# Antibody substitutions against ribonuclease VapC

The target is bacterial ribonuclease VapC: MTDDSRRVYVDTSALIALAFSEEESAAFEALIVANGCRVGAPTLVEVHNVLVGKLGEASGLAAMDRLTTTLDIEVVPFDESHFLLAASAFRRFGKGRDHPARLNFGDCLAYAVAKGAGAPLLYKGDDFGHTDLA

The starting antibody Fv, numbered sequentially along each chain, is: VH: QVQLVQSGAEVKKPGASVKVSCRASGYIFKTRIVHWVRQAPGQGLEWMGWSYAQYNVTNYTQKFQGRVTLTTDTSINTAYMELSRLRPDDTAVYYCARVLSSSDSSMPFDPWGQGTLVTVSS VL: QSVLTQPPSASGSPGQSVTISCTGTSNDVEDYDYFSWYQHHPGKAPKLMIYEVSKRPSGVPDRFSGSKSGNTASLTVSGLQAEDEADYYCNSRASSSGVVFGGGTKLTVL

The two are predicted to dock like this:
């Protein structure tokens, strides 16, 4: 059994910050260099969709390829145990659930993968800060 | 109403250290980077570095490596900048600041703390 | 090695327009795509006037405008008023983790 609790998991928000060199990108890069980069498969779909939406298909696909190659991303499959965690995250922290976290669909999926590994999640913004991953 | 409130002015002798505090309110302190900027008399704004409490990561410009320590206390939503081995040319107003939105790469700072004057004189 | 160059001073009479430039030079990275501008009165914190080249934060009058051509950003203050007398700083980010400010421009209202 590998011990996944020491590696970092990365949310869409942090990956997009890296792709566009936003404020937090240097911090996230340093943490990824030190701890590796694990990303749930559904989170990669979300990153793809954001990049293509912002840059158009050709440029978005090029940006996606550069990001995944540069970060040496380790893809984590999403299974039933992750579904149970994501469903629970929605009931506790979901958008429209009268909770300050206001996690959207993609957030709940990233939450589940990190929570299931007992590992920290790299994210940008306030929403996850209101959860038990904070 | 995001606010950054800094500690009061300090007068120090050369060789001493100073620790400036910056207390945050109106947002989740630990999830946002705090930047430090100074302005010496008659000079422009000089970026010093940042701290990221969520991940316990800091960064400094090369000029301040070895003399500046950036720390945080998330229990009281406060960032600290400590500058050691003070010299008269460290006399400046020291600001903490936060980026307005997490969405651009120009790093627009808003809000700023009110500033803390540190005077270093014999 | 990102450097932002501003003129040290600018001046105009009330009601006129003044433009302050900010030019990125040498060893440039893509960080010069976005610029911000700050107004700084002595004894006060800097105030953000323009971000993302041309956007104004809430509460900044529309007589402040920003633009960019290549590596040069411009801040234009139209309808100049006495209260506009201040130091003006541009910033952009260095490509890594750094932030760079221009040297500042002292705007004098005659």
């Amino acid at each position: 059994m590998t011990d996944d609790s020491r590696r970092v998991y990365v949310d869409t928000s942090a990956l997009i910050a890296l792709a566009f060199s936003e404020e937090e990108s240097a911090a996230f890069e340093a943490l990824i260099v030190a701890n590796g980069c694990r990303v749930g498969a559904p989170t990669l779909v979300e990153v793809h969709n954001v990049l293509v939406g912002k840059l158009g298909e050709a440029s978005g696909l090029a940006a996606m390829d550069r990001l995944t190659t540069t970060l040496d991303i380790e893809v984590v499959p999403f299974d039933e145990s992750h579904f149970l965690l994501a469903a629970s995250a929605f009931r506790r922290f979901g958008k429209g659930r009268d909770h300050p976290a206001r996690l959207n669909f993609g957030d709940c999926l990233a939450y589940a993968v990190a929570k299931g590994a007992g590992a920290p999640l790299l994210y940008k913004g306030d929403d996850f800060g209101h959860t038990d991953l904070a | 109403q995001v606010q950054l409130v800094q500690s009061g002015a300090e007068v120090k002798k050369p060789g001493a250290s100073v620790k400036v505090s910056c207390r945050a309110s109106g947002y989740i302190f630990k999830t946002r980077i705090v930047h430090w900027v100074r302005q010496a008399p008659g000079q422009g704004l000089e970026w010093m570095g940042w701290s990221y409490a969520q991940y316990n990561v800091t960064n400094y410009t090369q000029k301040f490596q070895g003399r500046v320590t950036l720390t945080t206390d998330t229990s009281i939503n406060t960032a600290y900048m400590e500058l050691s081995r003070l010299r008269p040319d460290d006399t400046a107003v020291y600001y903490c600041a936060r980026v307005l939105s997490s969405s651009d790469s120009s790093m627009p700072f808003d809000p700023w703390g009110q500033g803390t004057l540190v005077t270093v004189s014999s | 090695q990102s450097v932002l160059t501003q003129p040290p001073s600018a001046s105009g009479s009330p009601g006129q327009s003044v433009t302050i430039s900010c030019t990125g030079t040498s060893n440039d990275v893509e960080d010069y795509d976005y610029f911000s501008w700050y107004q700084h009165h002595p004894g006060k914190a800097p105030k953000l006037m323009i971000y993302e080249v041309s956007k104004r934060p809430s509460g900044v009058p529309d007589r402040f405008s920003g633009s960019k051509s290549g590596n040069t950003a411009s801040l234009t203050v139209s309808g100049l008023q006495a209260e506009d007398e201040a130091d003006y700083y541009c910033n952009s980010r260095a490509s890594s983790s750094g932030v760079v400010f221009g040297g500042g421009t002292k705007l004098t209202v005659l």

All structures and binding changes here are a computer model's predictions, not experimental observations.

## Mutant 1

What happens on changing VH valine 99 to phenylalanine in CDR-H3?

The substitution is predicted to destabilize the complex severely. Val99 rests against target Glu23, whereas the mutant cannot be placed reliably on the target. The aromatic ring probably needs more room than this spot offers. The starting design remains the incumbent, the best design so far.

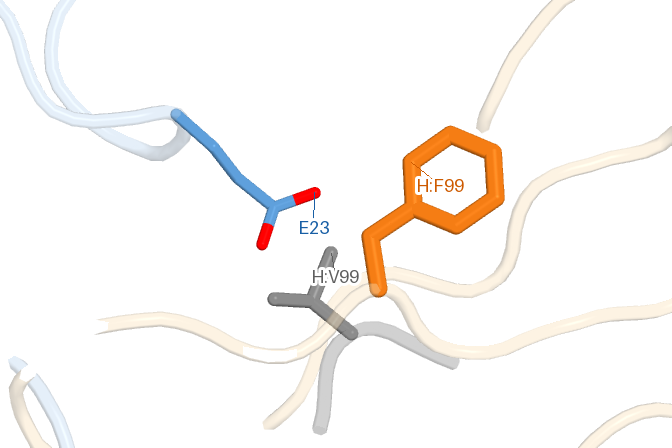
VH valine 99 to phenylalanine is shown near Glu23, with the old side chain gray, the new one orange and target residues blue. Dashes in these pictures mark polar contacts in a single prediction; a bond that most other predictions lack is treated as absent in the text.

## Mutant 2

What follows from changing VL arginine 93 to asparagine in CDR-L3?

Predicted binding diminishes sharply. Arg93 hydrogen-bonds to the backbone of target loop residues Ser21 and Glu22, and the mutant has no dependable binding geometry. Asparagine likely lacks the reach and positive charge that suit this acidic loop. Arg93 stays.

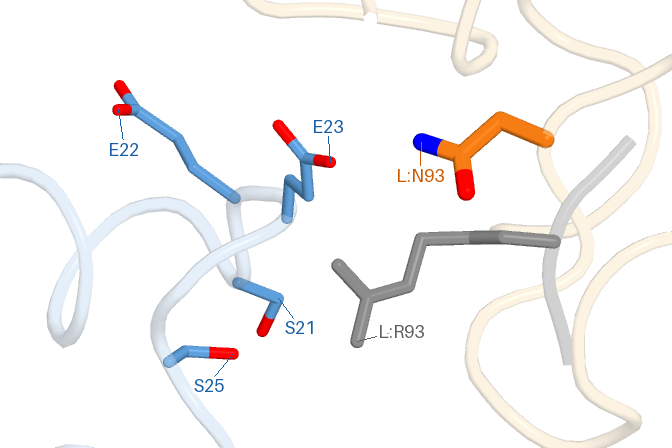
VL arginine 93 to asparagine is shown with target Ser21, Glu22, Glu23 and Ser25.

## Mutant 3

What is the effect of changing VH aspartate 104 to serine in CDR-H3?

This is predicted to boost binding, and the mutant becomes the incumbent. Asp104 only grazes target Glu22 and Glu23. Ser104 settles against Glu22 and hydrogen-bonds to Glu24, Lys124 and the Glu23 backbone, using its own backbone too. Elsewhere, VH Lys30 loses its packing on target Ala134. Removing a negative charge beside a run of glutamates plausibly explains the gain, whether or not the new bonds contribute much.

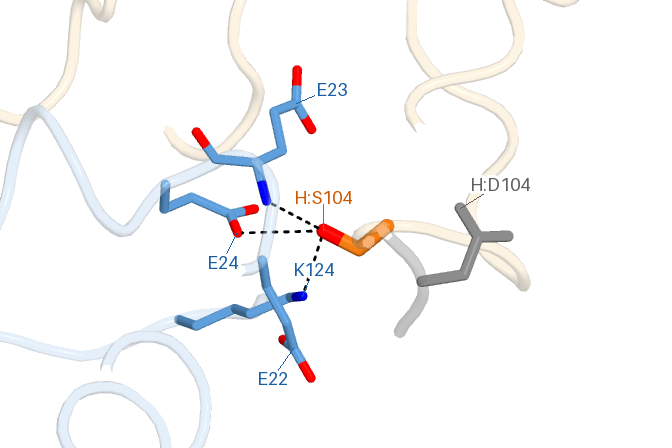
VH aspartate 104 to serine is shown with target Glu22, Glu23, Glu24 and Lys124.

## Mutant 4

How does the design respond to changing VH serine 104 to lysine?

The complex is predicted to be destabilized. Lys104 gives up the serine's hydrogen bonds and merely brushes target Ser21 and Glu22. Although its charge complements the glutamates, it forms no salt bridge, perhaps because it is too long to fit among them. Ser104 is retained.

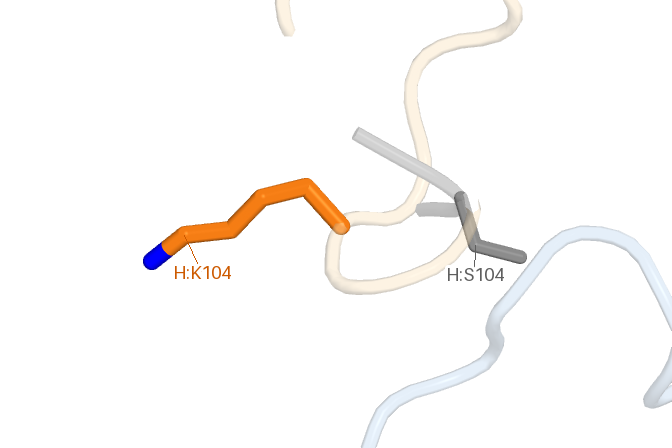
VH serine 104 to lysine is shown with the old binder laid onto the new pose and no target residue near enough to draw.

## Mutant 5

What does changing VH tyrosine 55 to glycine in CDR-H2 do?

It is predicted to diminish binding. Tyr55 lies against target Phe28, Leu31 and Leu122 and hydrogen-bonds to the Tyr123 backbone; glycine keeps only a faint touch on Leu31. Nearby, VH Thr31 and Gln54 lose their bonds to target Asp126 and Tyr123, respectively. New contacts from VH Lys30 and Thr31 apparently cannot make up for uncovering the hydrophobic patch. The incumbent stands.

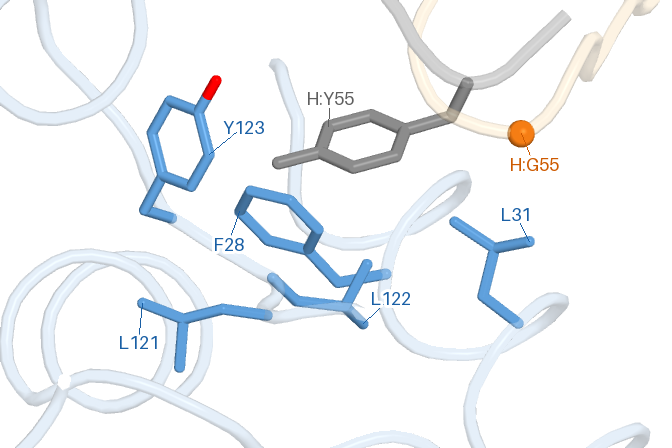
VH tyrosine 55 to glycine is shown with target Phe28, Leu31, Leu121, Leu122 and Tyr123.

## Mutant 6

What results from changing VH valine 57 to glutamate in CDR-H2?

The model predicts a strongly destabilized complex. Val57 covers Ala27 and Leu31 on a target helix, while the mutant's placement is uncertain. A carboxylate against these nonpolar residues would probably shed water without gaining a partner. Val57 is kept.

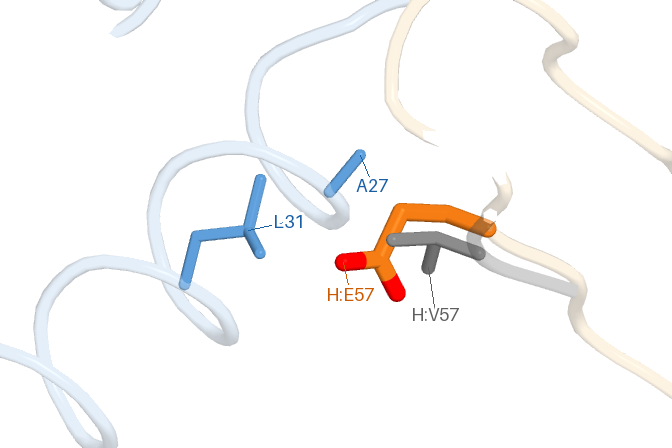
VH valine 57 to glutamate is laid onto the earlier design's pose beside target Ala27 and Leu31.

## Mutant 7

How does changing VL arginine 93 to tyrosine affect the complex?

Binding is predicted to diminish greatly, so the incumbent holds. Arg93 bonds to the target Ser21 backbone, but Tyr93 makes no lasting contact. VH Ile28 also leaves target His130, and VH Thr31 and Ser104 each lose hydrogen bonding, although Thr31 and VH Gln54 gain some packing. Together with the asparagine result, this suggests that arginine's flexible, charged donor group matters more than bulk or polarity alone.

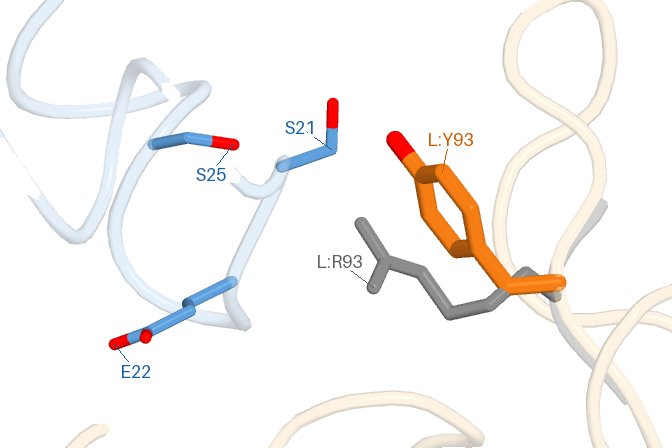
VL arginine 93 to tyrosine is shown with target Ser21, Glu22 and Ser25.

## Mutant 8

What happens when VH tyrosine 55 to serine, valine 99 to alanine and serine 105 to alanine are combined?

The set is predicted to destabilize the complex heavily and is dropped. In the incumbent, Tyr55 covers the hydrophobic patch, Val99 meets target Glu23, and Ser105 bonds to the target Phe20 backbone. No trustworthy arrangement emerges for the mutant. Losing the ring probably contributes, given mutant 5, but the effects cannot be separated.

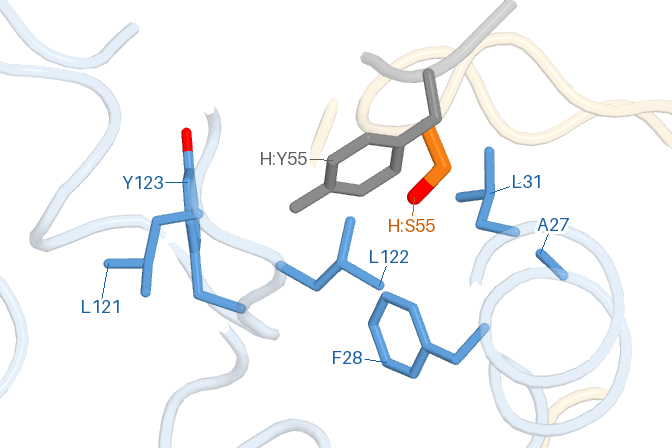
VH tyrosine 55 to serine is laid onto the earlier design's pose near target Phe28, Leu31, Leu122 and Tyr123.

## Mutant 9

What comes of changing VH isoleucine 28 to glutamine in CDR-H1?

Predicted binding is essentially unchanged. Both side chains lean on target Asp126 and His130, and glutamine adds a hydrogen bond to His130. That bond may only repay the cost of drawing an amide away from water. The incumbent keeps Ile28.

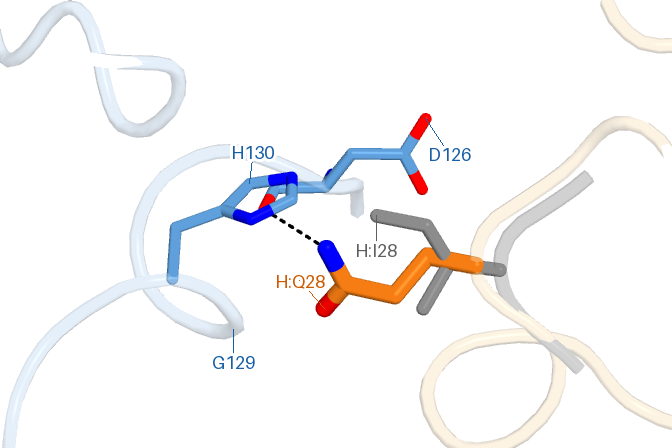
VH isoleucine 28 to glutamine is shown with target Asp126, Gly129 and His130.

## Mutant 10

How does a mutant with VH tyrosine 52 to glutamate, serine 104 to aspartate and serine 105 to threonine fare?

Its predicted binding is drastically diminished. The incumbent's Tyr52, in CDR-H2, spans target Glu24, Ala27 and Phe28, while the serines bond to the stretch from Phe20 to Glu24. The mutant cannot be positioned with confidence. Adding negative charges beside target glutamates is a likely cause, though only the aspartate has been compared on its own. None is adopted.

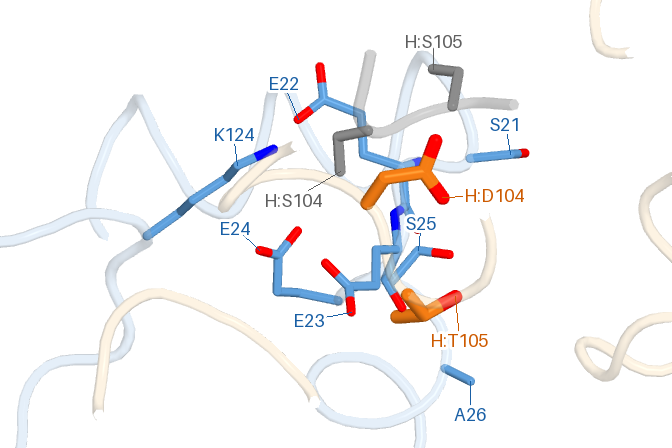
VH serine 104 to aspartate and serine 105 to threonine are laid onto the earlier design's pose near target Ser21 through Ala26 and Lys124.

## Mutant 11

What is the joint effect of VH valine 99 to isoleucine, serine 104 to glycine and proline 108 to alanine, all in CDR-H3?

Together they are predicted to destabilize the complex, leaving the incumbent in place. Ile99 still meets target Glu23, while Gly104 loses the serine's bonds and only skims Glu22, Glu23 and Lys124. Neither residue at 108 holds the target, though proline may shape the loop. This mutant alone cannot show which substitution is responsible.

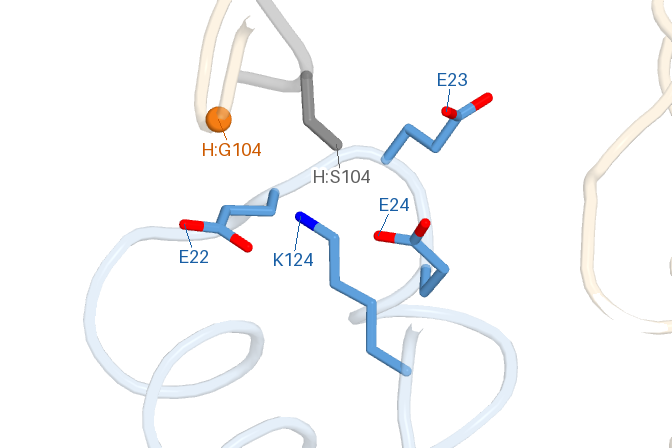
VH serine 104 to glycine is shown with target Glu22, Glu23, Glu24 and Lys124.

## Mutant 12

What does changing VH serine 104 to threonine do?

The predicted stability of the complex hardly moves. Threonine retains a hydroxyl but only glances off target Glu22 and Glu23, without the serine's hydrogen bonds. Those bonds may therefore be worth less than they appear. Ser104 remains.

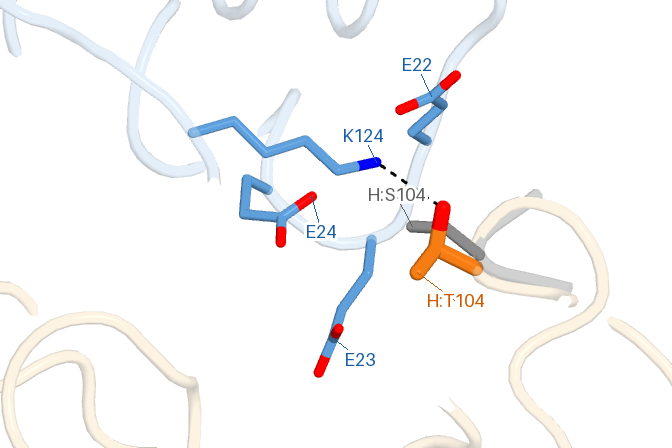
VH serine 104 to threonine is shown with target Glu22, Glu23, Glu24 and Lys124.

## Mutant 13

What happens with VH serine 104 to glycine on its own?

Binding is predicted to stay about level, and the incumbent is unchanged. Gly104 has only slight contact with target Glu22 and Glu23. Since serine, threonine and glycine all outperform aspartate and lysine, being small and uncharged seems to be what counts. The decline in mutant 11 thus probably involves Ile99, Ala108 or the combination.

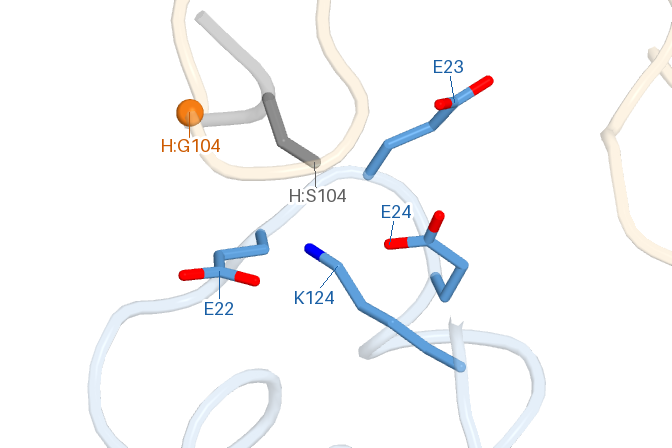
The single substitution VH serine 104 to glycine is shown with target Glu22, Glu23, Glu24 and Lys124.

## Mutant 14

What follows from combining VH isoleucine 28 to arginine, threonine 31 to valine and tyrosine 52 to valine?

A major destabilization of the complex is predicted, and the incumbent is kept. Ile28 ordinarily rests on target Asp126 and His130, Thr31 bonds to Asp126, and Tyr52 covers the helix around Ala27. The mutant's binding mode is unresolved. The valines remove a hydroxyl at 31 and a ring at 52; either loss could matter, as could the arginine.

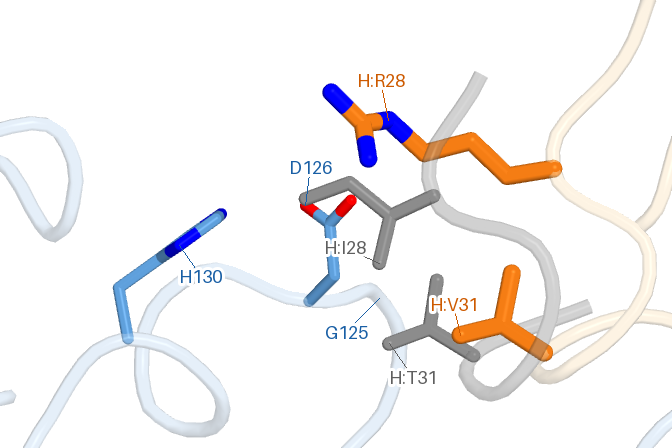
VH isoleucine 28 to arginine and threonine 31 to valine are shown with target Gly125, Asp126 and His130.

## Mutant 15

What results from VH threonine 31 to serine, VH serine 101 to asparagine and VL serine 96 to lysine together?

The combination is predicted to stabilize the complex and becomes the incumbent. In CDR-L3, Ser96 only skirts target Glu23, Ser25 and Ala26, whereas Lys96 lies against Ala26 and forms a salt bridge with Glu29. Ser31 preserves the bond to target Asp126, and neither residue at 101 engages the target steadily. VH Ser104 loses its backbone-to-backbone bond with Glu23 and its bond to Lys124. The salt bridge is a plausible source of the gain, but no mutant isolates it.

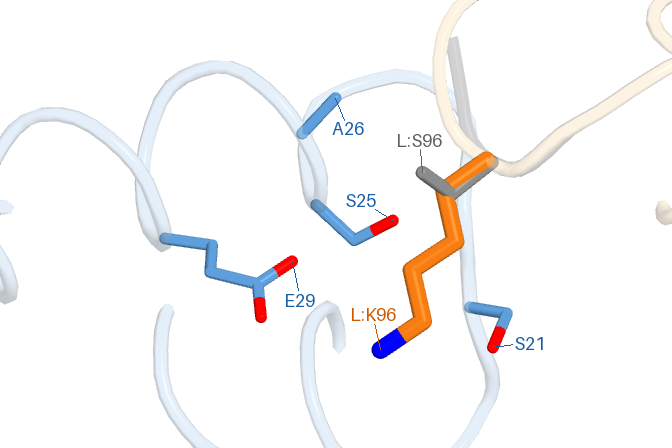
VL serine 96 to lysine is shown with target Ser21, Ser25, Ala26 and Glu29.

## Mutant 16

What is the effect of changing VH lysine 30 to arginine in CDR-H1?

No appreciable change in binding is predicted. Either residue scarcely reaches target Ala134, so exchanging one long positive side chain for another probably alters little. The incumbent retains Lys30.

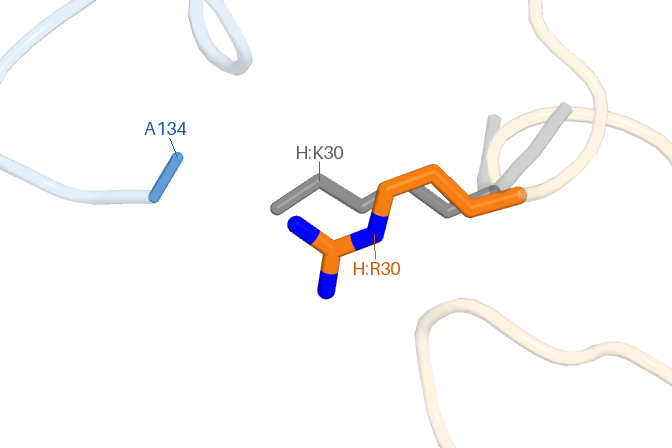
VH lysine 30 to arginine is shown with target Ala134.

## Mutant 17

How does the design respond to changing VH tyrosine 52 to histidine?

The substitution is predicted to diminish binding steeply and is not adopted. Tyr52 lies across target Glu24, Ala27 and Phe28, but His52 keeps only marginal contact with Glu24. The smaller, more polar ring appears unable to cover this helix face, in keeping with the combinations that placed glutamate or valine here.

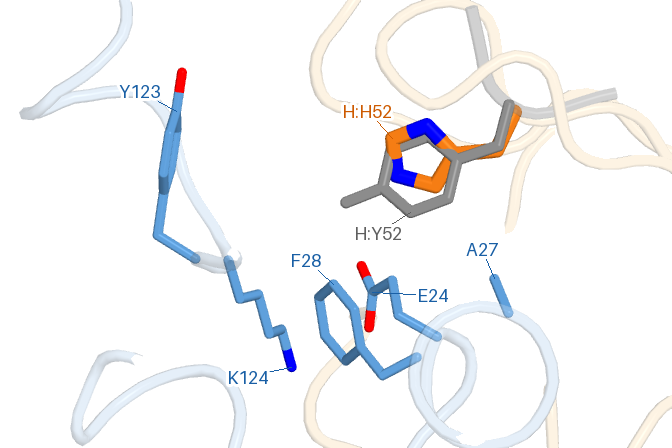
VH tyrosine 52 to histidine is shown with target Glu24, Ala27, Phe28, Tyr123 and Lys124.

## The resulting design

Mutant 15 is the best overall and is predicted to boost binding greatly over the start. It carries VH aspartate 104 to serine, threonine 31 to serine and serine 101 to asparagine, plus VL serine 96 to lysine.

Its sequence is: VH: QVQLVQSGAEVKKPGASVKVSCRASGYIFKSRIVHWVRQAPGQGLEWMGWSYAQYNVTNYTQKFQGRVTLTTDTSINTAYMELSRLRPDDTAVYYCARVLNSSSSSMPFDPWGQGTLVTVSS VL: QSVLTQPPSASGSPGQSVTISCTGTSNDVEDYDYFSWYQHHPGKAPKLMIYEVSKRPSGVPDRFSGSKSGNTASLTVSGLQAEDEADYYCNSRASKSGVVFGGGTKLTVL

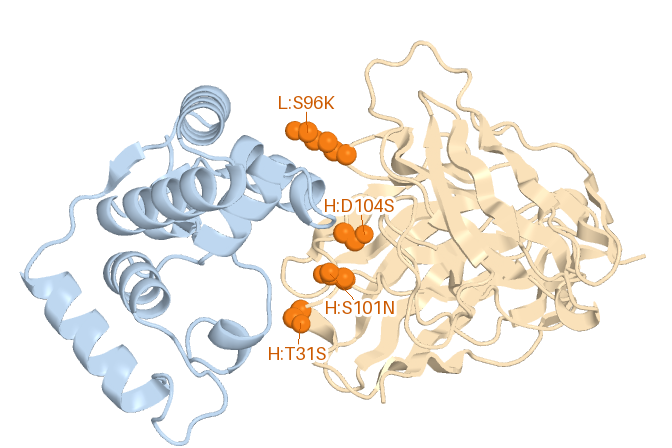
The final complex is shown with the target pale blue, the binder pale orange and side chains that differ from the start as orange spheres.

## What VapC wants from a binder

On the target's nonpolar surface around Ala27, Phe28, Leu31 and Leu122, the predictions favor tyrosines at VH 52 and 55 and a compact hydrophobic residue at VH 57, with VH Trp50 alongside.

Around the acidic stretch from Glu22 to Glu24, they favor arginine at VL 93, valine at VH 99 and a small neutral residue at VH 104. In the final model, VH Arg32 forms a salt bridge with target Glu23, VH His35 hydrogen-bonds to it, and VH Ser102 bonds to Glu23, Glu24 and Lys124. Lysine at VL 96 pairs with target Glu29, and a hydroxyl at VH 31 serves Asp126, though neither is tested alone. VH 28 and 30 tolerate the single substitutions tried.

The predictions argue against negative charge near the glutamates or the nonpolar helix face, large side chains at VH 99 or 104, and giving up either CDR-H2 tyrosine at 52 or 55, or VL Arg93.